# Antibody Fv design against a bacterial DUF302 domain-containing protein

Target, a bacterial DUF302 domain-containing protein: MSYFIRLSTNFKFDDAIDRMTKALQTEGFGILTDIDVKATLKEKLDVDFKKYRILGACNPSFAYKAFQVEDQIGIMMPCNVTVIEQDNGHVDISIMDPTAAFNVIENEELQPFAVELKNRLERCLTYLEEE

Starting Fv, numbered sequentially along each chain: VH: EVKLHQSGAELVNPGASVKISCKAPGYTLTRSNVEWVKQRPGHGLEWIGEINPRNGITNYNEKFKDKATFTADTSSNTAYMQLSSLTSDDSAVYYCAKGFLIYWGQGTTVTVSS VL: DIELTQSPSSMYASLGERVTITCKASQDIDRFLNWFQQKPGKSPKTLIYHASNLYDGVPSRFSGSGSGQDYSLIISSLEFEDMGIYYCLQNLVPPFTFGGGTKLELK

Co-folded model of the target and the binder:
Amino acid sequence: MSYFIRLSTNFKFDDAIDRMTKALQTEGFGILTDIDVKATLKEKLDVDFKKYRILGACNPSFAYKAFQVEDQIGIMMPCNVTVIEQDNGHVDISIMDPTAAFNVIENEELQPFAVELKNRLERCLTYLEEE
Amino acid sequence: EVKLHQSGAELVNPGASVKISCKAPGYTLTRSNVEWVKQRPGHGLEWIGEINPRNGITNYNEKFKDKATFTADTSSNTAYMQLSSLTSDDSAVYYCAKGFLIYWGQGTTVTVSS
Amino acid sequence: DIELTQSPSSMYASLGERVTITCKASQDIDRFLNWFQQKPGKSPKTLIYHASNLYDGVPSRFSGSGSGQDYSLIISSLEFEDMGIYYCLQNLVPPFTFGGGTKLELK
């Protein structure tokens, strides 16, 4: 079982980020964190790296309820989305698979949340395929 | 599977109090809020409120805040609801639930005699 | 409080018939809607959670749909065991609230 679900696209890097952000908003997610890995590695280590972005997607109502079910779930949240420009020029958009990630917690009450979060994130990828 | 087991039926006098228990055998009660629901014949279902067993924080439906009191005992893995100043309107089946109303107990019938 | 209006309040249907029950919320509830079945003298049995997710062990003839304020429960081919009362509930914000129920009876 993979811990992620990937969509390979021909979008430009910044366009992919914009499109995915909008898709997430239609499914009730806001972006809480935004990490520019290329910029961070250049700043901290003075190394060149490929375009790599990490977006932390969050639905506040889900997060509130998830914290009441599993105190330490914040280690697994927000749901991360990666946007990566590959050497072949494709831009990959990948979502966390919450059903795989939450499975290690051994809390059955999290499964309904994991299923719904996965379904919403997959719909976001489907929206991008249709564009 | 989350299984919830409630205490048995109660026949009580007007003006008295009753305490209903809800257990989650084989499951840690502190994993989520415990919800309490009232069902009267012909009146549908009403959410009474909830308790977070980890810290004891409660959230009561305004309609029931002077009627119901929630507690939880993590050492016995049991949540409780006490109903006070009982009247005939309190005769109902009461449910505990978890997972924000996904997993339901079997219900406890409370009958207030005249 | 978020009000849920369930339709119809009762209905008769034949074995094998497709049954649709609707639930309308007074405001957007972001798919925080469950469907459950209750038979006489029995406790609620969850069928659908988060609008469309089938609860484990529930037959695949049950499905749910909807978003925003408008939700539906569908039984694709009615079976004898499906008689009972069906309720929607919202668990987005307290106080959590319930629809009035739909009594489903065989013709």

All structures and binding outcomes here were computed, and none was tested experimentally.

## Round 1: Y27H and Y49F

Heavy-chain Y27H replaced a CDR-H1 tyrosine that hydrogen-bonded to and packed against target E109. Light-chain Y49F changed a framework residue resting on target P112. The pair made for a better predicted binder and became the baseline.

Both residues kept those contacts, and heavy-chain V2 gained a backbone hydrogen bond to target E108. Phenylalanine may suit the nonpolar proline, but neither mutation could be credited alone.

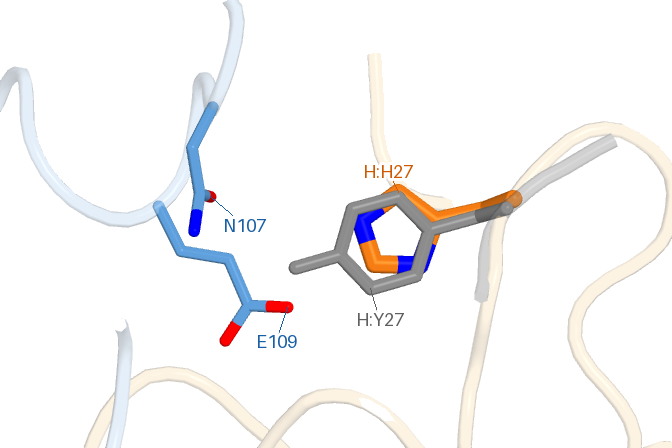
Heavy-chain Y27H near target N107 and E109, with the old side chain gray, the new one orange and target residues blue. Each close-up shows one of several predicted models, with close polar atoms joined by dashes; the description keeps to bonds found in a majority of the models.

## Round 2: S32G

Heavy-chain S32G removed a CDR-H1 side chain that packed against target V69 and hydrogen-bonded to E109. The variant was predicted to bind more strongly than the baseline and was carried forward.

Glycine only grazed target Q68, V69 and E109, and heavy-chain N52 lost its hydrogen bond to Q68. These losses did not explain the gain; extra room or backbone freedom may have helped the loop settle.

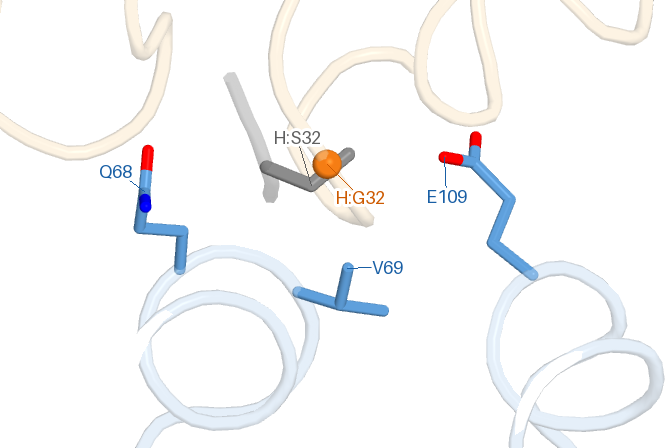
Heavy-chain S32G near target Q68, V69 and E109.

## Round 3: Y103D and F49Y

Heavy-chain Y103D replaced a CDR-H3 tyrosine that brushed target E108, E109 and P112. Light-chain F49Y restored the hydroxyl on a ring packed against target P112 and V115. The predicted binding call was a large loss, so the baseline stayed.

The complex could not be modelled confidently. Aspartate near two glutamates may have been repelled, though the mutations were not separated.

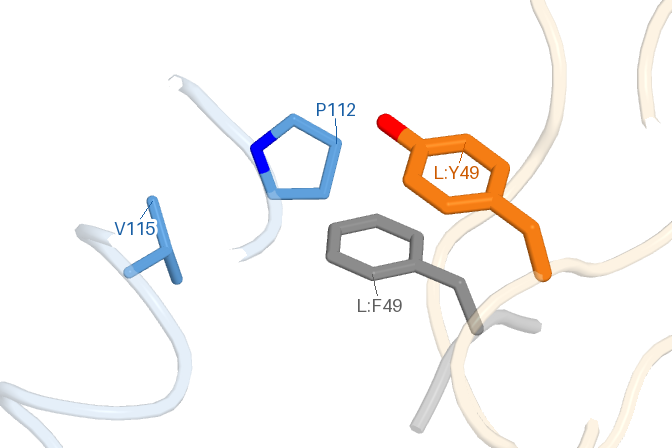
Light-chain F49Y near target P112 and V115.

## Round 4: G99I and Y103N

Heavy-chain G99I and Y103N changed two CDR-H3 residues that lightly touched target E109, with Y103 also grazing E108 and P112. Together they made for a much worse predicted binder and were dropped.

I99 packed against target E109 and P112, while N103 held no steady contact. Heavy-chain R31 gained packing on E109, but heavy-chain K98 lost it, and heavy-chain E1 lost its backbone hydrogen bond to target E108. Either mutation may have shifted the loop.

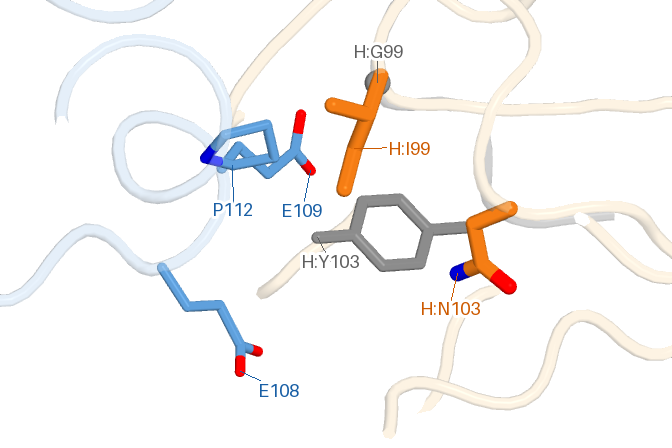
Heavy-chain G99I and Y103N near target E108, E109 and P112.

## Round 5: G32T and R31Y

Heavy-chain G32T added a branched side chain where glycine skimmed target Q68, V69 and E109. Light-chain R31Y replaced a CDR-L1 arginine that formed a salt bridge with target E116 but lay near the like-charged R120 and R123. The variant was predicted to bind far more weakly than the baseline and was set aside.

No reliable pose emerged. Crowding by threonine and loss of the salt bridge were both plausible causes.

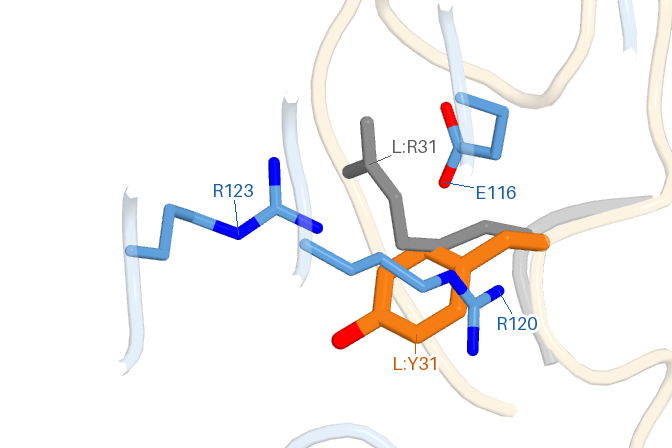
Light-chain R31Y near target E116, R120 and R123.

## Round 6: F32L and F49L

Light-chain F32L and F49L removed two aromatic rings: F32, in CDR-L1, packed against target S61, F62 and K65, and F49 against P112 and V115. The predicted call was a loss, and the baseline held.

The leucines packed against only F62 and P112, respectively. Light-chain R31 lost its salt bridge to target E116, and light-chain L92 its backbone hydrogen bond to K65. New heavy-chain contacts, including hydrogen bonds to target Y64, apparently could not offset these losses.

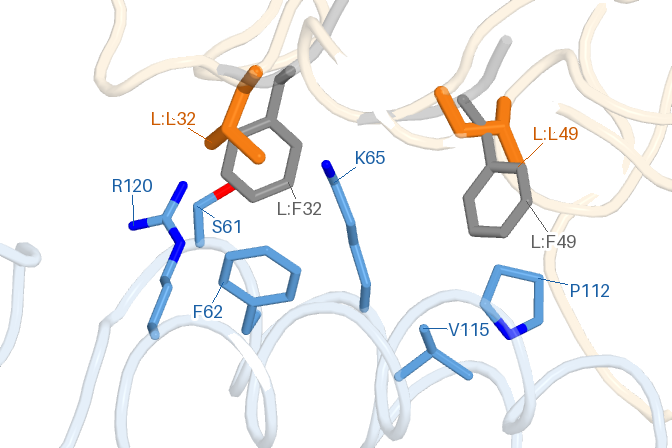
Light-chain F32L and F49L near target S61, F62, K65, P112, V115 and R120.

## Round 7: R54K and Y103V

Heavy-chain R54K changed a CDR-H2 arginine that hydrogen-bonded to the backbone of target V69 and packed against D71. Heavy-chain Y103V replaced the tyrosine beside target E108, E109 and P112. The pair made for a much poorer predicted binder and was discarded.

K54 formed a salt bridge with D71, but V103 had no lasting contact. As in round 4, heavy-chain E1 and K98 lost contacts with target E108 and E109, pointing tentatively to the missing tyrosine.

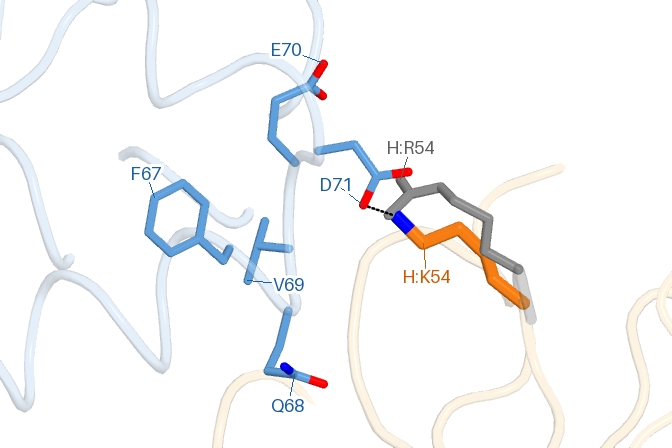
Heavy-chain R54K near target F67, Q68, V69, E70 and D71.

## Round 8: Y103H and H50T

Heavy-chain Y103H put a smaller ring at the edge of target E108, E109 and P112. Light-chain H50T replaced a CDR-L2 histidine packed against target F62 and E116. The variant was modelled as a far weaker binder than the baseline and was not kept.

H103 made no steady contact, and T50 packed against E116 alone. Either the smaller ring or the lost F62 packing could have been responsible.

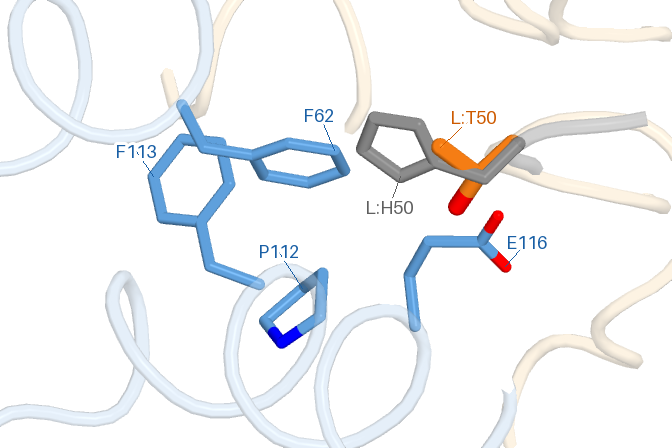
Light-chain H50T near target F62, P112, F113 and E116.

## Round 9: L92Q

Light-chain L92Q changed a CDR-L3 residue that made a backbone hydrogen bond to target K65. The predicted call was a loss, leaving the baseline unchanged.

Glutamine merely brushed target S61 and K65. Among other shifts, the hydrogen bond to target Q68 passed from heavy-chain N33 to N52. Leucine may have helped position the backbone toward K65.

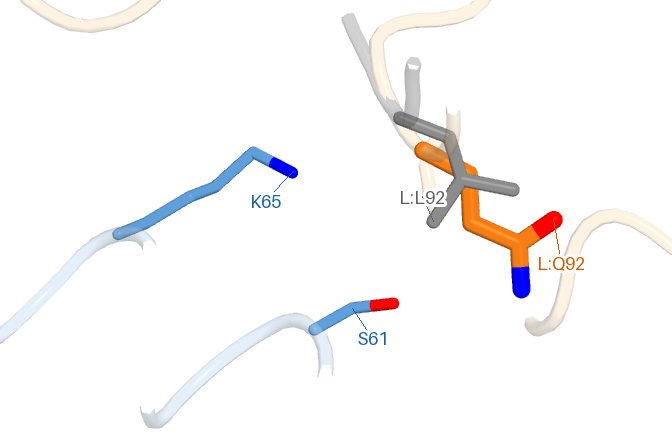
Light-chain L92Q near target S61 and K65.

## Round 10: R31N and F32A

Heavy-chain R31N shortened a CDR-H1 residue that hydrogen-bonded to the backbone of target E106 and packed against N107. Light-chain F32A removed the ring covering target S61, F62 and K65. They made for a much worse predicted binder and were dropped.

N31 still packed against N107 and made a backbone hydrogen bond to it, but A32 scarcely reached K65. Light-chain L92 again lost its K65 bond, suggesting that the missing ring contributed.

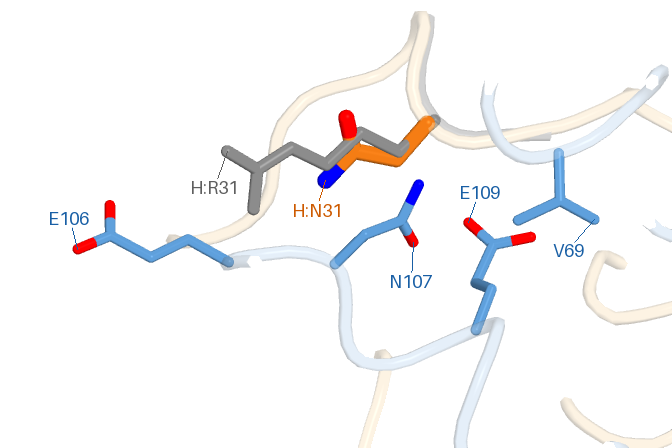
Heavy-chain R31N near target V69, E106, N107 and E109.

## Round 11: G32R

Heavy-chain G32R placed a long, positive side chain where glycine lay close to target Q68, V69 and E109. The variant was expected to bind far more weakly than the baseline and was set aside.

Its placement on the target was uncertain. Although E109 offered an opposite charge, the serine, threonine and arginine results all fitted a site with little room.

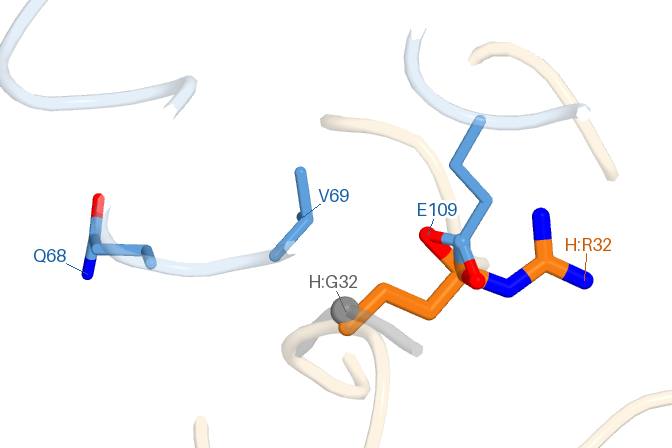
Heavy-chain G32R near target Q68, V69 and E109.

## Round 12: F32M

Light-chain F32M put a flexible side chain in place of the ring against target S61, F62 and K65. The predicted call was a large loss, and the baseline stayed.

Methionine packed against S61 and F62 but not K65, and light-chain H50 gained contacts with target P112 and F113. As with leucine and alanine here, light-chain L92 lost its K65 bond. The ring probably held that lysine in position.

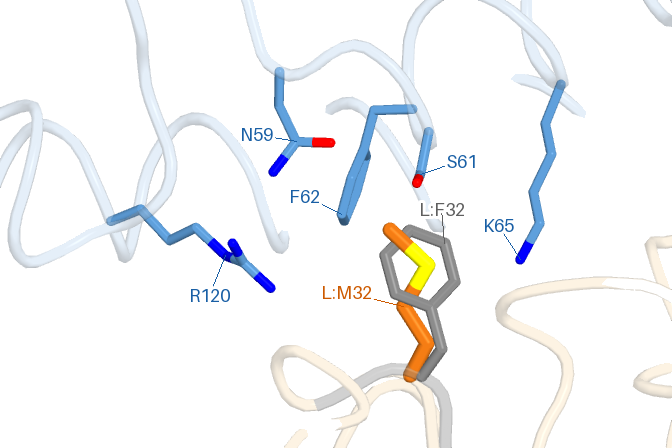
Light-chain F32M near target N59, S61, F62, K65 and R120.

## Round 13: N33F and G99D

Heavy-chain N33F replaced a CDR-H1 asparagine hydrogen-bonded to target Q68, and heavy-chain G99D changed the glycine grazing target E109. The pair made for a far worse predicted binder and was discarded.

No dependable complex was obtained. Phenylalanine's side chain could not supply the hydrogen bond, and aspartate may have repelled E109; their shares were unknown.

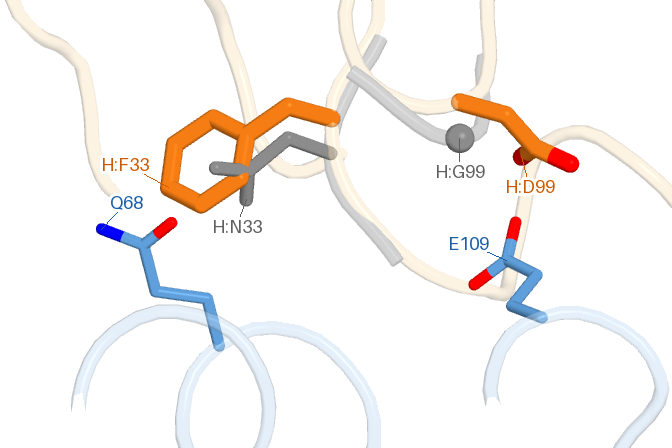
Heavy-chain N33F and G99D near target Q68 and E109.

## Round 14: F100I

Heavy-chain F100I replaced the CDR-H3 ring packed against target K65, Q68 and F113. The variant was predicted to bind much more weakly than the baseline and was not kept.

The pose could not be established with confidence. Branched isoleucine probably lacked the reach and flat face needed to span both target helices.

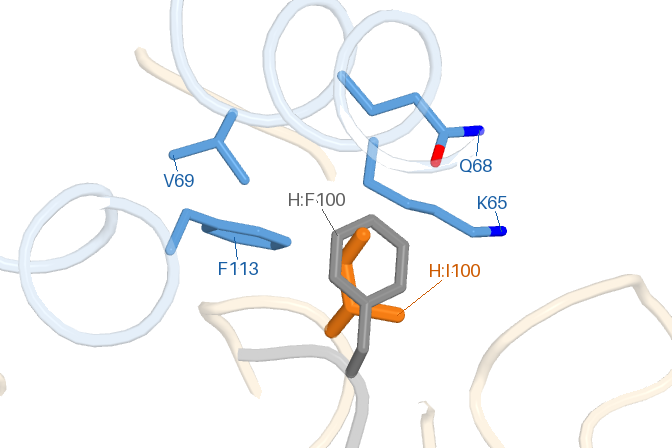
Heavy-chain F100I near target K65, Q68, V69 and F113.

## Round 15: R31E

Light-chain R31E reversed the charge of the residue paired with target E116 and close to R120 and R123. The predicted call was a large loss, so the baseline held.

Glutamate formed a salt bridge with R123 but now faced a like charge in E116, and light-chain D30 lost its hydrogen bond to target N59. Pairing with E116 seemed to matter more than avoiding the arginines.

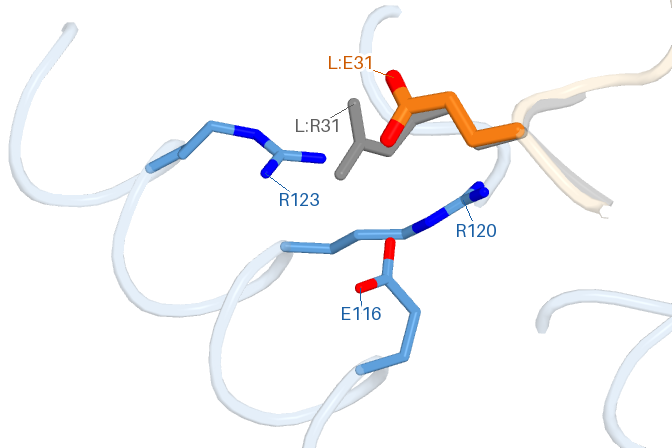
Light-chain R31E near target E116, R120 and R123.

## Round 16: Y103G

Heavy-chain Y103G removed the side chain that skirted target E108, E109 and P112. This alone made for a much worse predicted binder and was dropped.

Glycine held no steady contact, and heavy-chain E1 lost its backbone hydrogen bond to E108. The tyrosine's light contacts hardly explained so large an effect. It may have supported CDR-H3 and the nearby N-terminus, consistent with every replacement tried.

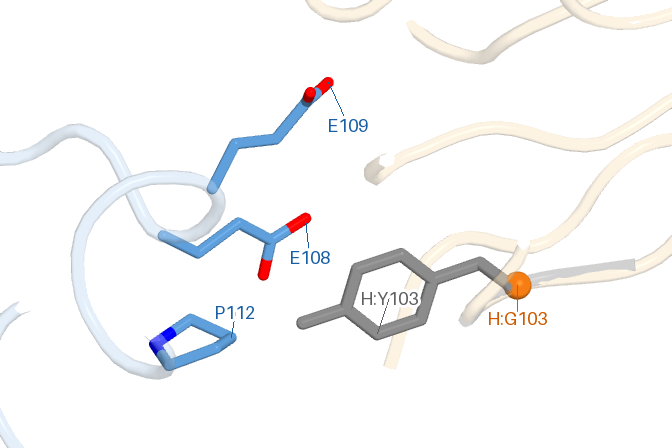
Heavy-chain Y103G near target E108, E109 and P112.

## Round 17: D30L

Light-chain D30L replaced a CDR-L1 aspartate that hydrogen-bonded to target N59 and held R120 through a salt bridge and a backbone hydrogen bond. The variant was predicted to bind far more weakly than the baseline and was set aside.

No trustworthy pose was found. Leucine could not replace the carboxylate's polar interactions, which probably anchored this loop.

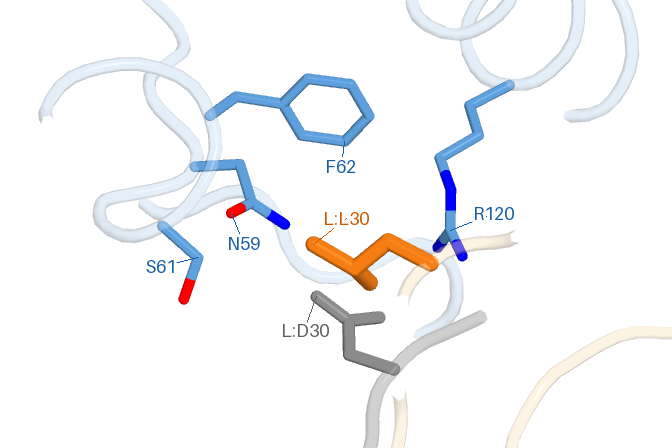
Light-chain D30L near target N59, S61, F62 and R120.

## Final design

The best design was the round 2 baseline, carrying heavy-chain Y27H and S32G and light-chain Y49F. It had a confidently modelled interface and was predicted to bind far better than the starting Fv.

Final Fv: VH: EVKLHQSGAELVNPGASVKISCKAPGHTLTRGNVEWVKQRPGHGLEWIGEINPRNGITNYNEKFKDKATFTADTSSNTAYMQLSSLTSDDSAVYYCAKGFLIYWGQGTTVTVSS VL: DIELTQSPSSMYASLGERVTITCKASQDIDRFLNWFQQKPGKSPKTLIFHASNLYDGVPSRFSGSGSGQDYSLIISSLEFEDMGIYYCLQNLVPPFTFGGGTKLELK

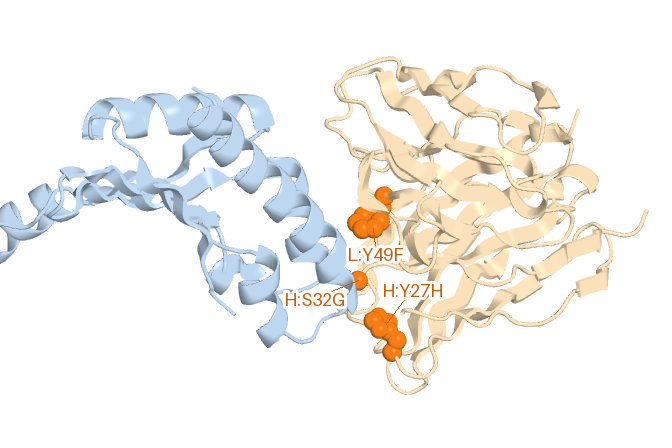
The final complex, with the target pale blue, the binder pale orange and the side chains that differ from the start as orange spheres.

## What the predictions favored

The predictions favored aromatic rings against the target's helices: heavy-chain F100 on K65, Q68 and F113, and light-chain F32 on S61, F62 and K65. Light-chain F49 on P112 and V115 and heavy-chain H27 on E109 were favored as a pair. Polar anchors came from acidic light-chain D30 at target N59 and R120, basic light-chain R31 at E116, and the backbone of light-chain L92 at K65.

Heavy-chain position 32 did best as glycine, and 103 as tyrosine despite its sparse contacts. The predictions argued against bulk at heavy-chain 32, aliphatic replacements for heavy-chain F100 or light-chain F32, glutamine at light-chain 92, and removing or reversing the CDR-L1 charges.